Side-chain swaps in an antibody Fv against Sphingobacterium TonB

The starting design was an antibody Fv modelled against the energy transducer TonB from Sphingobacterium. Nothing here was measured: the structures were predicted, and each swap's effect was judged from the computed interface.

Target: MNEVFPEPPYGTNGFKNWVVKNYKIPMEARKAKVNGKLIITFTVGADGKLSNFQIAKDIGYQTGETLISLVRKSSPWKPGYQNGSAVKCGYTFPLSFSNGEIKLDNDTKRQR

Starting Fv: VH: QITLKESGPTLVKPTQTLTLTCTVSGFSLTRVDVHWIRQPPGKALEWLGVIKKNGETDYNAAFMSRLTITKDNSKNQVVLTMNNMDPVDTATYYCARLSLLVDYLAYWGQGTLVTVSS VL: DIQMTQSPSSLSASVGDRVTITCKASQDIFILLAWYQQKPGKAPKLLIYDARFRATGVPDRFSGSGYGTDFTFTISSLQPEDIATYFCQQKADDPYTFGQGTKLEIK

Predicted complex (target, then binder):
């Protein structure tokens, strides 16, 4: 019996790179040299469509809203599977900022 | 079908060593970590420790002086050994693993009640 | 260790009622919290993970919310089969720690 985690287009690493390439840091966040970890959560449906977005950890300056808008464009994903059936599954995506610049950290859901 | 089942003695005298075996099915011990958790009657669950897929262990500091977890990948068995048992160690003992979908403890054995008394 | 404190310790409600249980962490655990249902003599069953997501097969009447230190679990319309003890669990730091549980009964 297999458990398969949902997967973004181009795989997890390809998706992280796509976010870095396409995320447009809001001007006020860049000017403020914002630091911290922005984290959004959302649902990957059994049909692969993304929904139910929340900013789980906000750093302000519309950075979370901008990230949600970008990630929404990556729909659809490969859904999660349990026992051969597609299932909906929650997903957590972090984006780190240092002095108003972005880079990706490891998914905190995958720790342990 | 993923299953875990605890087996071992149900009655242990104070100072004796408890040995419990978790027999697993439907997954490989080389690919998934196995945890031990206990629940004293009427009280909160207590995490005891984990043996990882690579064989490394991590123990709750409160128990680490008396606790050893080992495994035999080919026999699908994980073994809990706890020395110097005391009546306060009376509990239901569970082995469990995370779901790879959600990364929380989702597959549990039925549990085995271990009573420590004279 | 991170202490998880649940409130209330027991609760009596009628079928159809909205039930709310809270869990407070002694330090910031972000969203790394699960809710479990445990019936007498049975192993815990995972209901909610990462504070708000339902595990597969869990009915829509079960929900969760919260972040940081304060978390809420809700049953929107209590059913007879929901009689159980409910507890939270954090995985933000070792060791995993669990709430003491809330025993839910039907009036």
């Amino acid at each position: 019996m297999n458990e398969v985690f949902p997967e973004p287009p181009y795989g997890t690493n390809g998706f992280k790179n796509w976010v870095v390439k396409n995320y447009k840091i809001p001007m006020e966040a860049r000017k403020a040299k914002v630091n911290g970890k922005l984290i959004i959560t959302f649902t990957v449906g059994a049909d692969g469509k993304l929904s139910n977005f929340q900013i789980a950890k906000d750093i302000g300056y519309q950075t979370g809203e901008t990230l949600i808008s970008l990630v929404r464009k990556s729909s659809p994903w490969k859904p999660g599977y349990q026992n051969g059936s597609a299932v909906k599954c929650g997903y957590t995506f972090p984006l780190s900022f240092s002095n108003g610049e972005i880079k990706l950290d490891n998914d905190t859901k995958r720790q342990r | 079908q993923i299953t875990l089942k605890e087996s071992g003695p149900t009655l242990v005298k104070p100072t004796q060593t408890l040995t419990l075996t978790c027999t697993v099915s439907g997954f490989s011990l080389t690919r998934v970590d196995v945890h031990w958790i206990r629940q004293p009657p009427g009280k909160a669950l207590e995490w005891l420790g984990v043996i990882k897929k690579n064989g490394e262990t991590d123990y709750n500091a409160a128990f680490m002086s008396r606790l050893t977890i080992t495994k035999d990948n080919s026999k699908n068995q994980v073994v809990l050994t706890m020395n110097n048992m005391d009546p306060v160690d009376t509990a239901t003992y569970y082995c469990a693993r995370l779901s790879l979908l959600v990364d929380y403890l989702a597959y549990w054995g039925q549990g085995t009640l271990v009573t420590v008394s004279s | 260790d991170i202490q998880m404190t649940q409130s209330p310790s027991s609760l009596s409600a009628s079928v159809g009622d909205r039930v709310t249980i809270t869990c407070k962490a002694s330090q910031d655990i972000f969203i790394l919290l699960a809710w479990y249902q445990q019936k007498p003599g049975k192993a815990p069953k995972l209901l909610i993970y990462d504070a708000r997501f339902r595990a597969t097969g869990v009915p829509d009447r079960f929900s969760g919310s919260g972040y940081g230190t304060d978390f809420t679990f809700t049953i929107s319309s209590l059913q007879p089969e929901d009689i159980a003890t409910y507890f939270c669990q954090q995985k933000a730091d070792d060791p995993y720690t669990f709430g003491q549980g809330t025993k839910l009964e039907i009036k």

Numbering runs sequentially along each chain. In CDR-H3, heavy-chain R97, S99, L100 and Y107 converged on target E3, while heavy-chain L101 lay against target G80, Q82, V87 and C89. Light-chain Y49, R52 and F53, in and beside CDR-L2, covered the target's strands around T41 and G90, and light-chain F30 rested on target I39 and A56. Each mutant was compared with its parent, the best design up to that point.

1. Heavy-chain L100E + light-chain D93E gave a much poorer predicted binder. The leucine had packed against target E3. Glutamate kept the backbone hydrogen bond to E3, but lost the packing and a backbone bond to target R110, and put like charges side by side. Repulsion was a plausible cause, although the light-chain swap, which had no steady contact, was not tested separately.

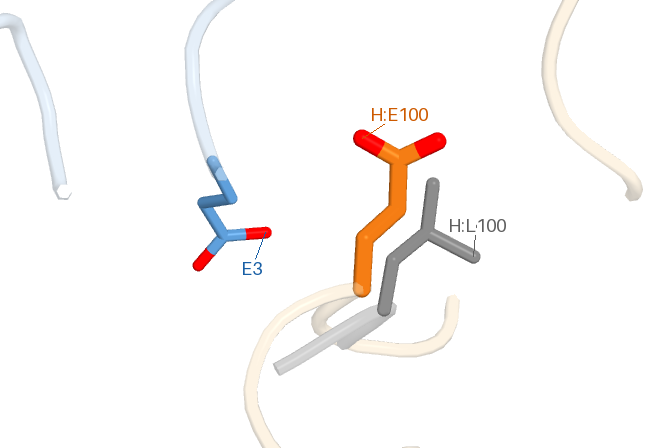
Heavy-chain L100E beside target E3, with the old side chain gray, the new one orange and target residues blue. The close-ups each come from a single predicted structure, whose polar contacts are dashed; the text counts only contacts that most of the models share.

2. Heavy-chain D103G + light-chain R52V was a far poorer predicted binder. Light-chain R52 had hydrogen-bonded to target T41, N52 and Q54, whereas valine only grazed T41, and the pose shifted. Heavy-chain D103 had merely brushed target R110 and R112. The lost arginine network seemed the likelier cause, though glycine may also have loosened CDR-H3.

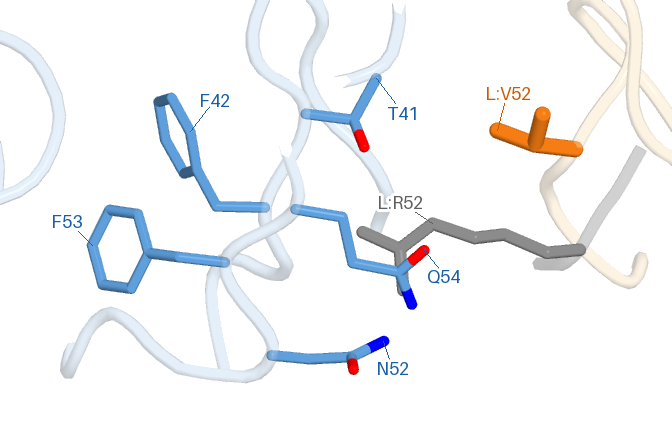
Light-chain R52V with target T41, F42, N52, F53 and Q54.

3. Heavy-chain K53Y made the Fv a poorer predicted binder. The CDR-H2 lysine had no lasting contact, while tyrosine packed against target R112. Elsewhere, light-chain F30 came off target A56. These changes did not clearly explain the decline, but they showed that an added contact need not be an improvement.

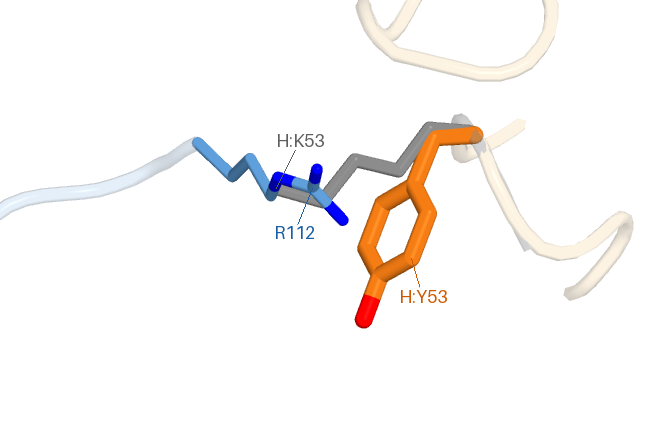
Heavy-chain K53Y near target R112, with the old binder overlaid on the new pose.

4. With heavy-chain L100I + light-chain Y96W, the mutant was a poorer predicted binder. Isoleucine preserved the packing and backbone hydrogen bond to target E3 but dropped the backbone bond to target R110. Light-chain position 96 had no steady target contact as either residue, so any effect of the bulkier tryptophan was presumably indirect. The pairing left the cause open.

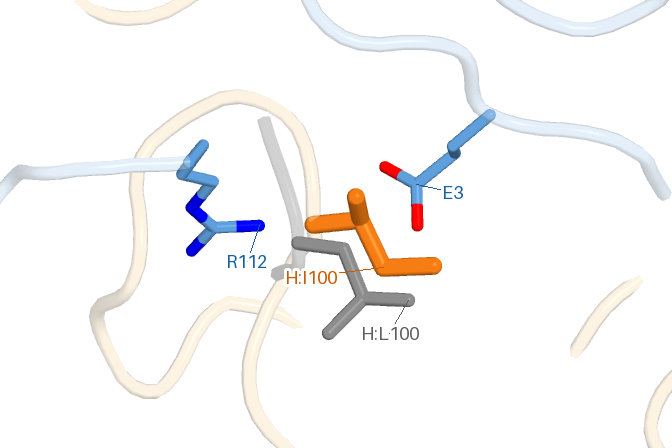
Heavy-chain L100I with target E3 and R112.

5. Light-chain F53L + T56M produced a much poorer predicted binder. In the parent, light-chain F53 lay across target T41, F42 and G90, and light-chain T56 hydrogen-bonded to target Q82. The mutant could not be placed reliably, so its contacts were unknown. Losing either the flat ring over the strands or the threonine hydroxyl could have mattered.

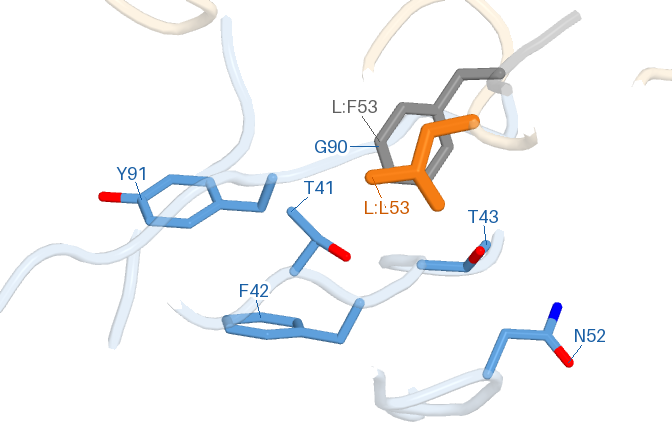
Light-chain F53L with target residues including T41, F42 and G90.

6. Light-chain F30Y was about as good a predicted binder as the parent, which was retained. Tyrosine gave up the phenylalanine's packing on target I39 and A56, while neighbouring light-chain I31 settled against target T92. Either the original packing contributed little or the new contact made up for it.

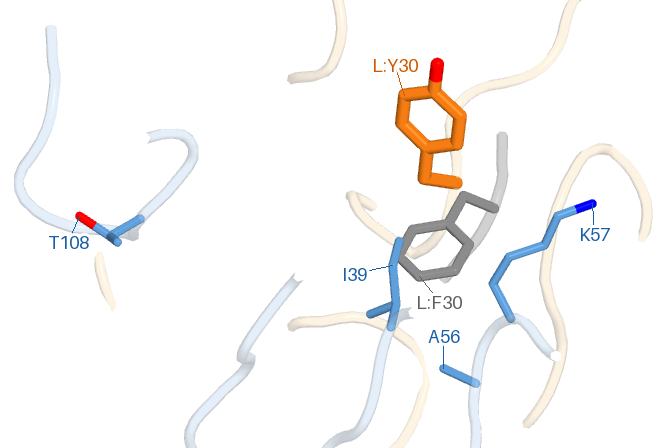
Light-chain F30Y with target I39, A56, K57 and T108.

7. Heavy-chain L101I left a far poorer predicted binder. Leucine had fitted against target G80, Q82, V87 and C89, and with isoleucine no trustworthy pose emerged. The two are isomers of similar hydrophobicity, which pointed to shape: branching next to the backbone may have spoiled the fit or the loop's conformation.

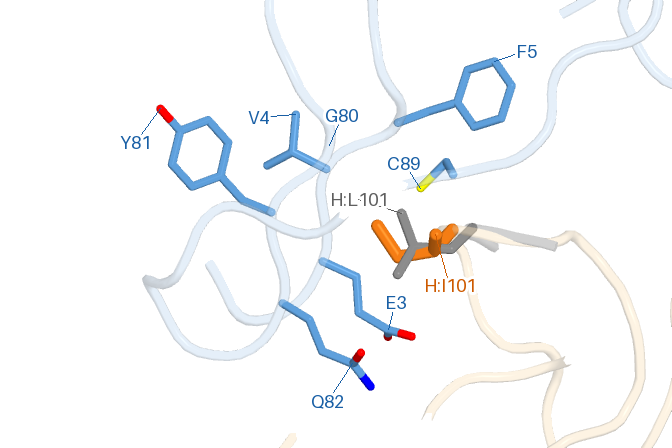
Heavy-chain L101I with target residues including E3, G80, Q82 and C89.

8. Heavy-chain L101W + light-chain I31V came out a much poorer predicted binder. Tryptophan kept target V87 and C89 but exchanged G80 and Q82 for E3 and F5, perhaps because it was too large for the leucine's place. The valine packed on target A56. Light-chain D28 gained a salt bridge to target K57 and light-chain D50 a hydrogen bond to target T92, without rescuing the mutant.

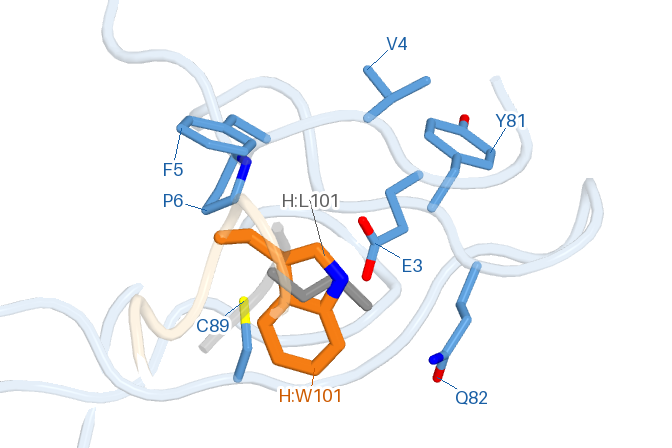
Heavy-chain L101W with target residues including E3, F5, Q82 and C89.

9. Light-chain K91R was a poorer predicted binder. The CDR-L3 lysine had only skimmed target Q111 and R112. Arginine hydrogen-bonded to the backbone of target K109, and heavy-chain D103 gained packing on target Q111. The contacts did not account for the decline.

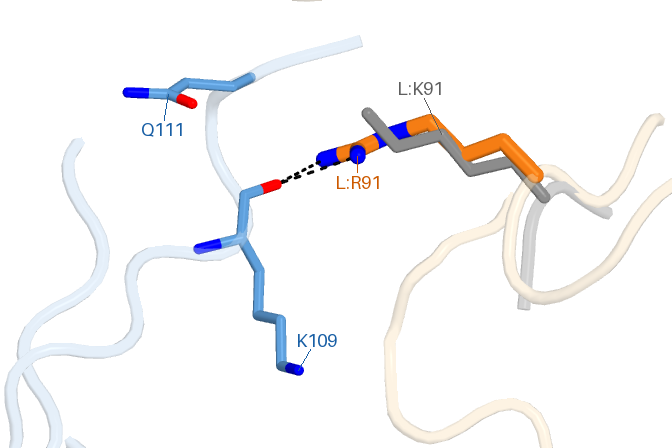
Light-chain K91R beside target K109 and Q111.

10. Light-chain Y49D + D94W yielded a far poorer predicted binder. The framework tyrosine had lain on target G90 and hydrogen-bonded to its backbone, while light-chain D94 had no steady partner. The mutant had no dependable pose. Glycine leaves a strand's backbone open to a ring, and a short, charged aspartate would probably cover it badly, but neither swap was isolated.

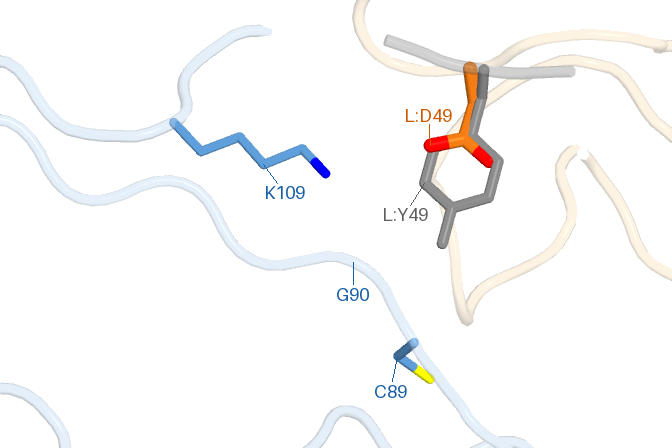
Light-chain Y49D with target C89, G90 and K109.

11. Heavy-chain L100M resulted in a much poorer predicted binder. Methionine held the backbone hydrogen bond to target E3 but lost the packing there and the bond to target R110. Across the interface, light-chain R52 lost its bonds to the backbone of target T41 and N52, although new contacts formed at target T41 and T92. A flexible, unbranched side chain may have seated CDR-H3 less well.

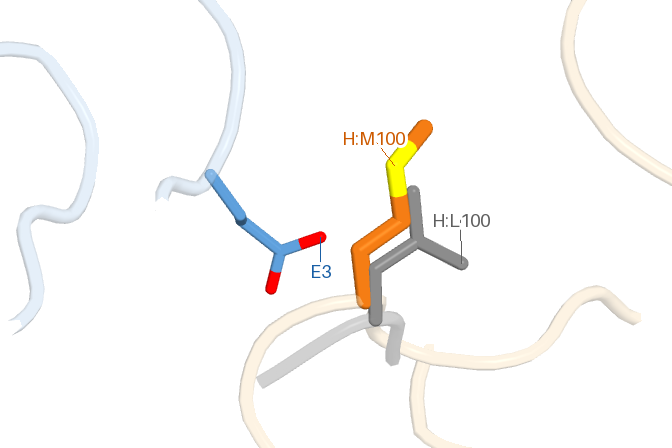
Heavy-chain L100M beside target E3.

12. Light-chain R52V + D93S gave a poorer predicted binder. Valine again could not replace the arginine's hydrogen bonds to target T41, N52 and Q54. The pose moved, and light-chain F53 traded target F42 for Y91. Light-chain position 93 had no steady contact either way. Seeing the same disruption with a different partner swap strengthened the case against the valine.

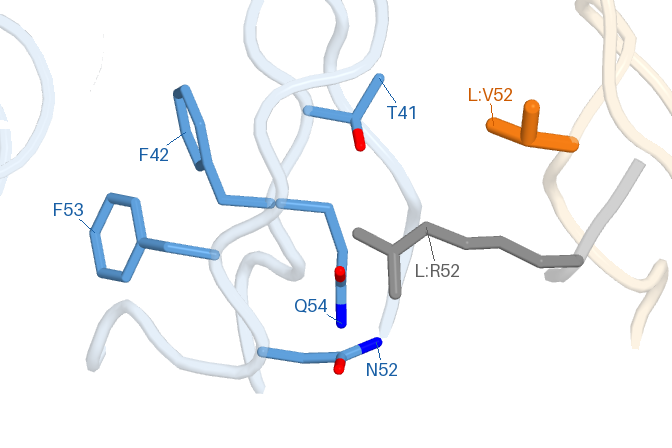
Light-chain R52V among target T41, F42, N52, F53 and Q54.

13. Light-chain A51V was a better predicted binder and became the parent. Neither residue at this CDR-L2 position made steady contact with the target. Light-chain I31 gained packing on target T92, and light-chain F30 left target I39 and A56. Similar changes had brought no benefit in mutant 6, so the contacts did not explain this result. Valine may have helped support the neighbouring loops.

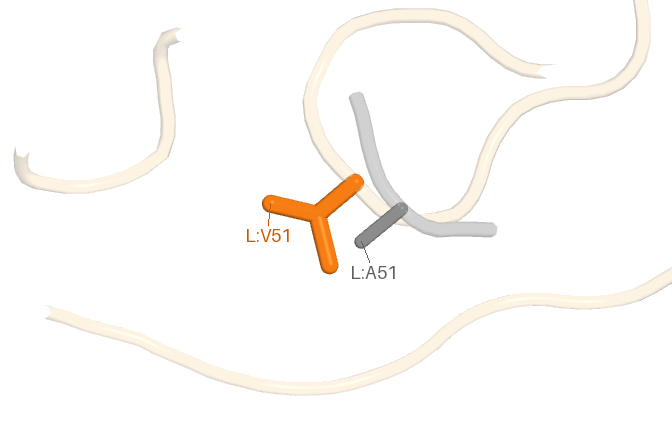
Light-chain A51V, with no target residue near enough to draw.

14. Light-chain I31V made a better predicted binder and was carried forward with A51V. Isoleucine had packed on target T92, whereas valine only brushed target A56 and T92. Light-chain F30 now packed on target K37 and I39, and heavy-chain D103 on target R112. The smaller side chain may have let CDR-L1 settle. This also cast suspicion on the tryptophan in mutant 8, though that parent differed.

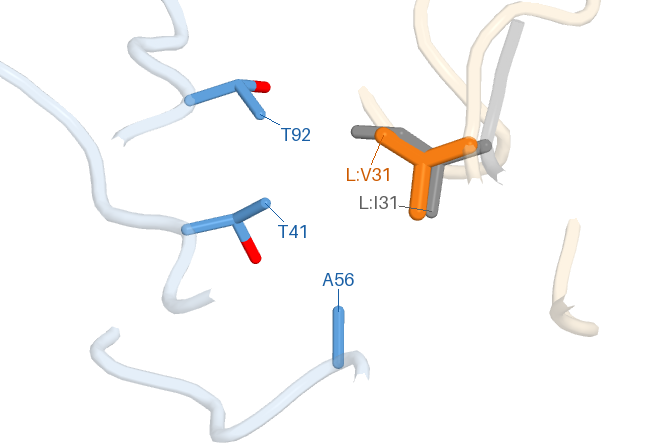
Light-chain I31V with target T41, A56 and T92.

15. Heavy-chain V102T + light-chain F30E gave a better predicted binder, and both swaps joined the parent. Glutamate kept the packing on target K37 and I39 and added a salt bridge to K37. Threonine lightly touched target R110 and R112, where valine had no steady contact. Heavy-chain D33 and L98 engaged target Q111, while light-chain K91 and D94 let go of target R110. Charge pairing was an appealing explanation, but neither swap was tested alone.

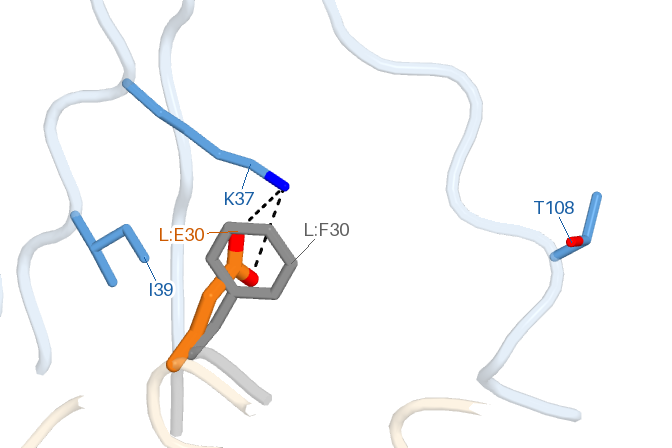
Light-chain F30E with target K37, I39 and T108.

16. Light-chain F53N was a much poorer predicted binder. Asparagine still met target G90 but lost the ring's packing on target T41 and F42. Its neighbours suffered too: light-chain Y49 stopped packing on target G90, and light-chain R52 lost its hydrogen bonds to target T41. The ring apparently both covered the strands and held nearby side chains in place, consistent with mutant 5.

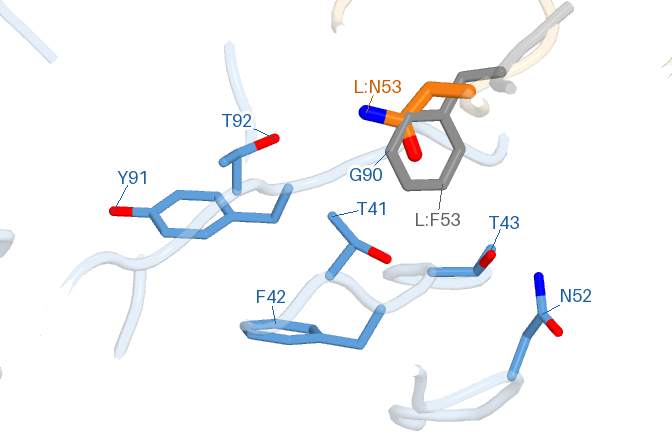
Light-chain F53N with target residues including T41, F42, G90 and Y91.

17. With heavy-chain L100I, the Fv was neither a clearly better nor a clearly poorer predicted binder, and the parent kept its leucine. Isoleucine retained the backbone bond and packing at target E3 and also reached target F5, while light-chain K91 lost its bond to target K109. Unlike glutamate and methionine, it preserved the E3 packing, which may explain its tolerance. The decline in mutant 4 could therefore have come from light-chain Y96W or the different background.

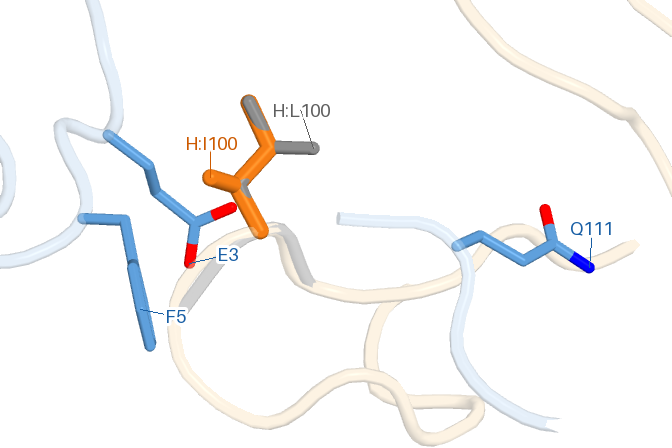
Heavy-chain L100I with target E3, F5 and Q111.

18. Heavy-chain S99R + light-chain R52L produced a poorer predicted binder. The serine had hydrogen-bonded to target E3; arginine, despite its complementary charge, bonded to target Q82 instead. Leucine packed on target T41 but could not supply the hydrogen bonds to target T41, N52 and Q54. Both swaps removed polar contacts, so either could have been responsible.

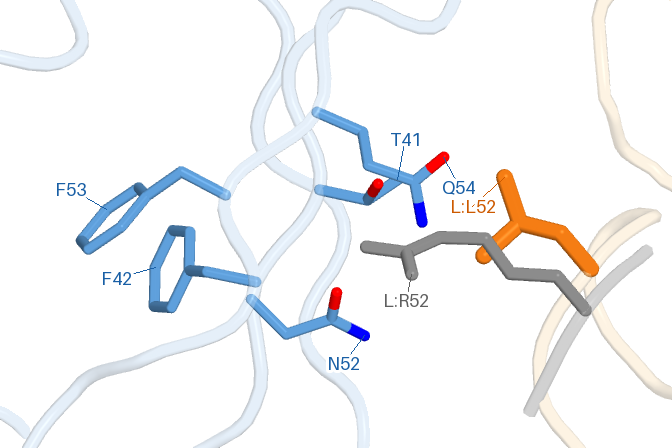
Light-chain R52L with target T41, F42, N52, F53 and Q54.

The best design overall was mutant 15, carrying heavy-chain V102T and light-chain F30E + I31V + A51V. It was a far better predicted binder than the starting Fv, with a confidently modelled interface.

Final Fv: VH: QITLKESGPTLVKPTQTLTLTCTVSGFSLTRVDVHWIRQPPGKALEWLGVIKKNGETDYNAAFMSRLTITKDNSKNQVVLTMNNMDPVDTATYYCARLSLLTDYLAYWGQGTLVTVSS VL: DIQMTQSPSSLSASVGDRVTITCKASQDIEVLLAWYQQKPGKAPKLLIYDVRFRATGVPDRFSGSGYGTDFTFTISSLQPEDIATYFCQQKADDPYTFGQGTKLEIK

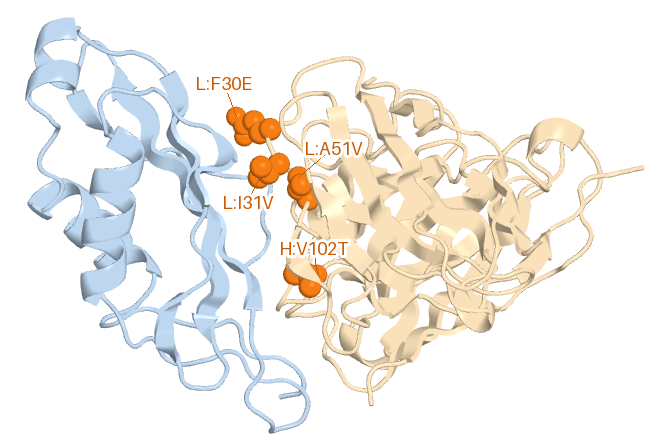
The whole final complex, with the target pale blue, the binder pale orange and side chains that differ from the start as orange spheres.

The predictions favored keeping the CDR-H3 grip on target E3: a positive charge at heavy-chain R97, hydroxyls at heavy-chain S99 and Y107, and a branched aliphatic residue at heavy-chain position 100. The case for R97 and Y107 rested on contacts alone. Heavy-chain position 101 did best as leucine against target Q82, V87 and C89. Over the strands, the predictions favored aromatic rings at light-chain 49 and 53 and the long, hydrogen-bonding arginine at light-chain 52.

Gains in predicted binding came from around those anchors: valines at light-chain 31 and 51, and a light-chain E30 facing target K37 together with heavy-chain T102. The predictions argued against methionine at heavy-chain 100, isoleucine at heavy-chain 101 and asparagine at light-chain 53, and less strongly against heavy-chain K53Y and light-chain K91R. Paired swaps also suggested avoiding an acid beside target E3, a bulky ring at heavy-chain 101 and aliphatic replacements for light-chain R52.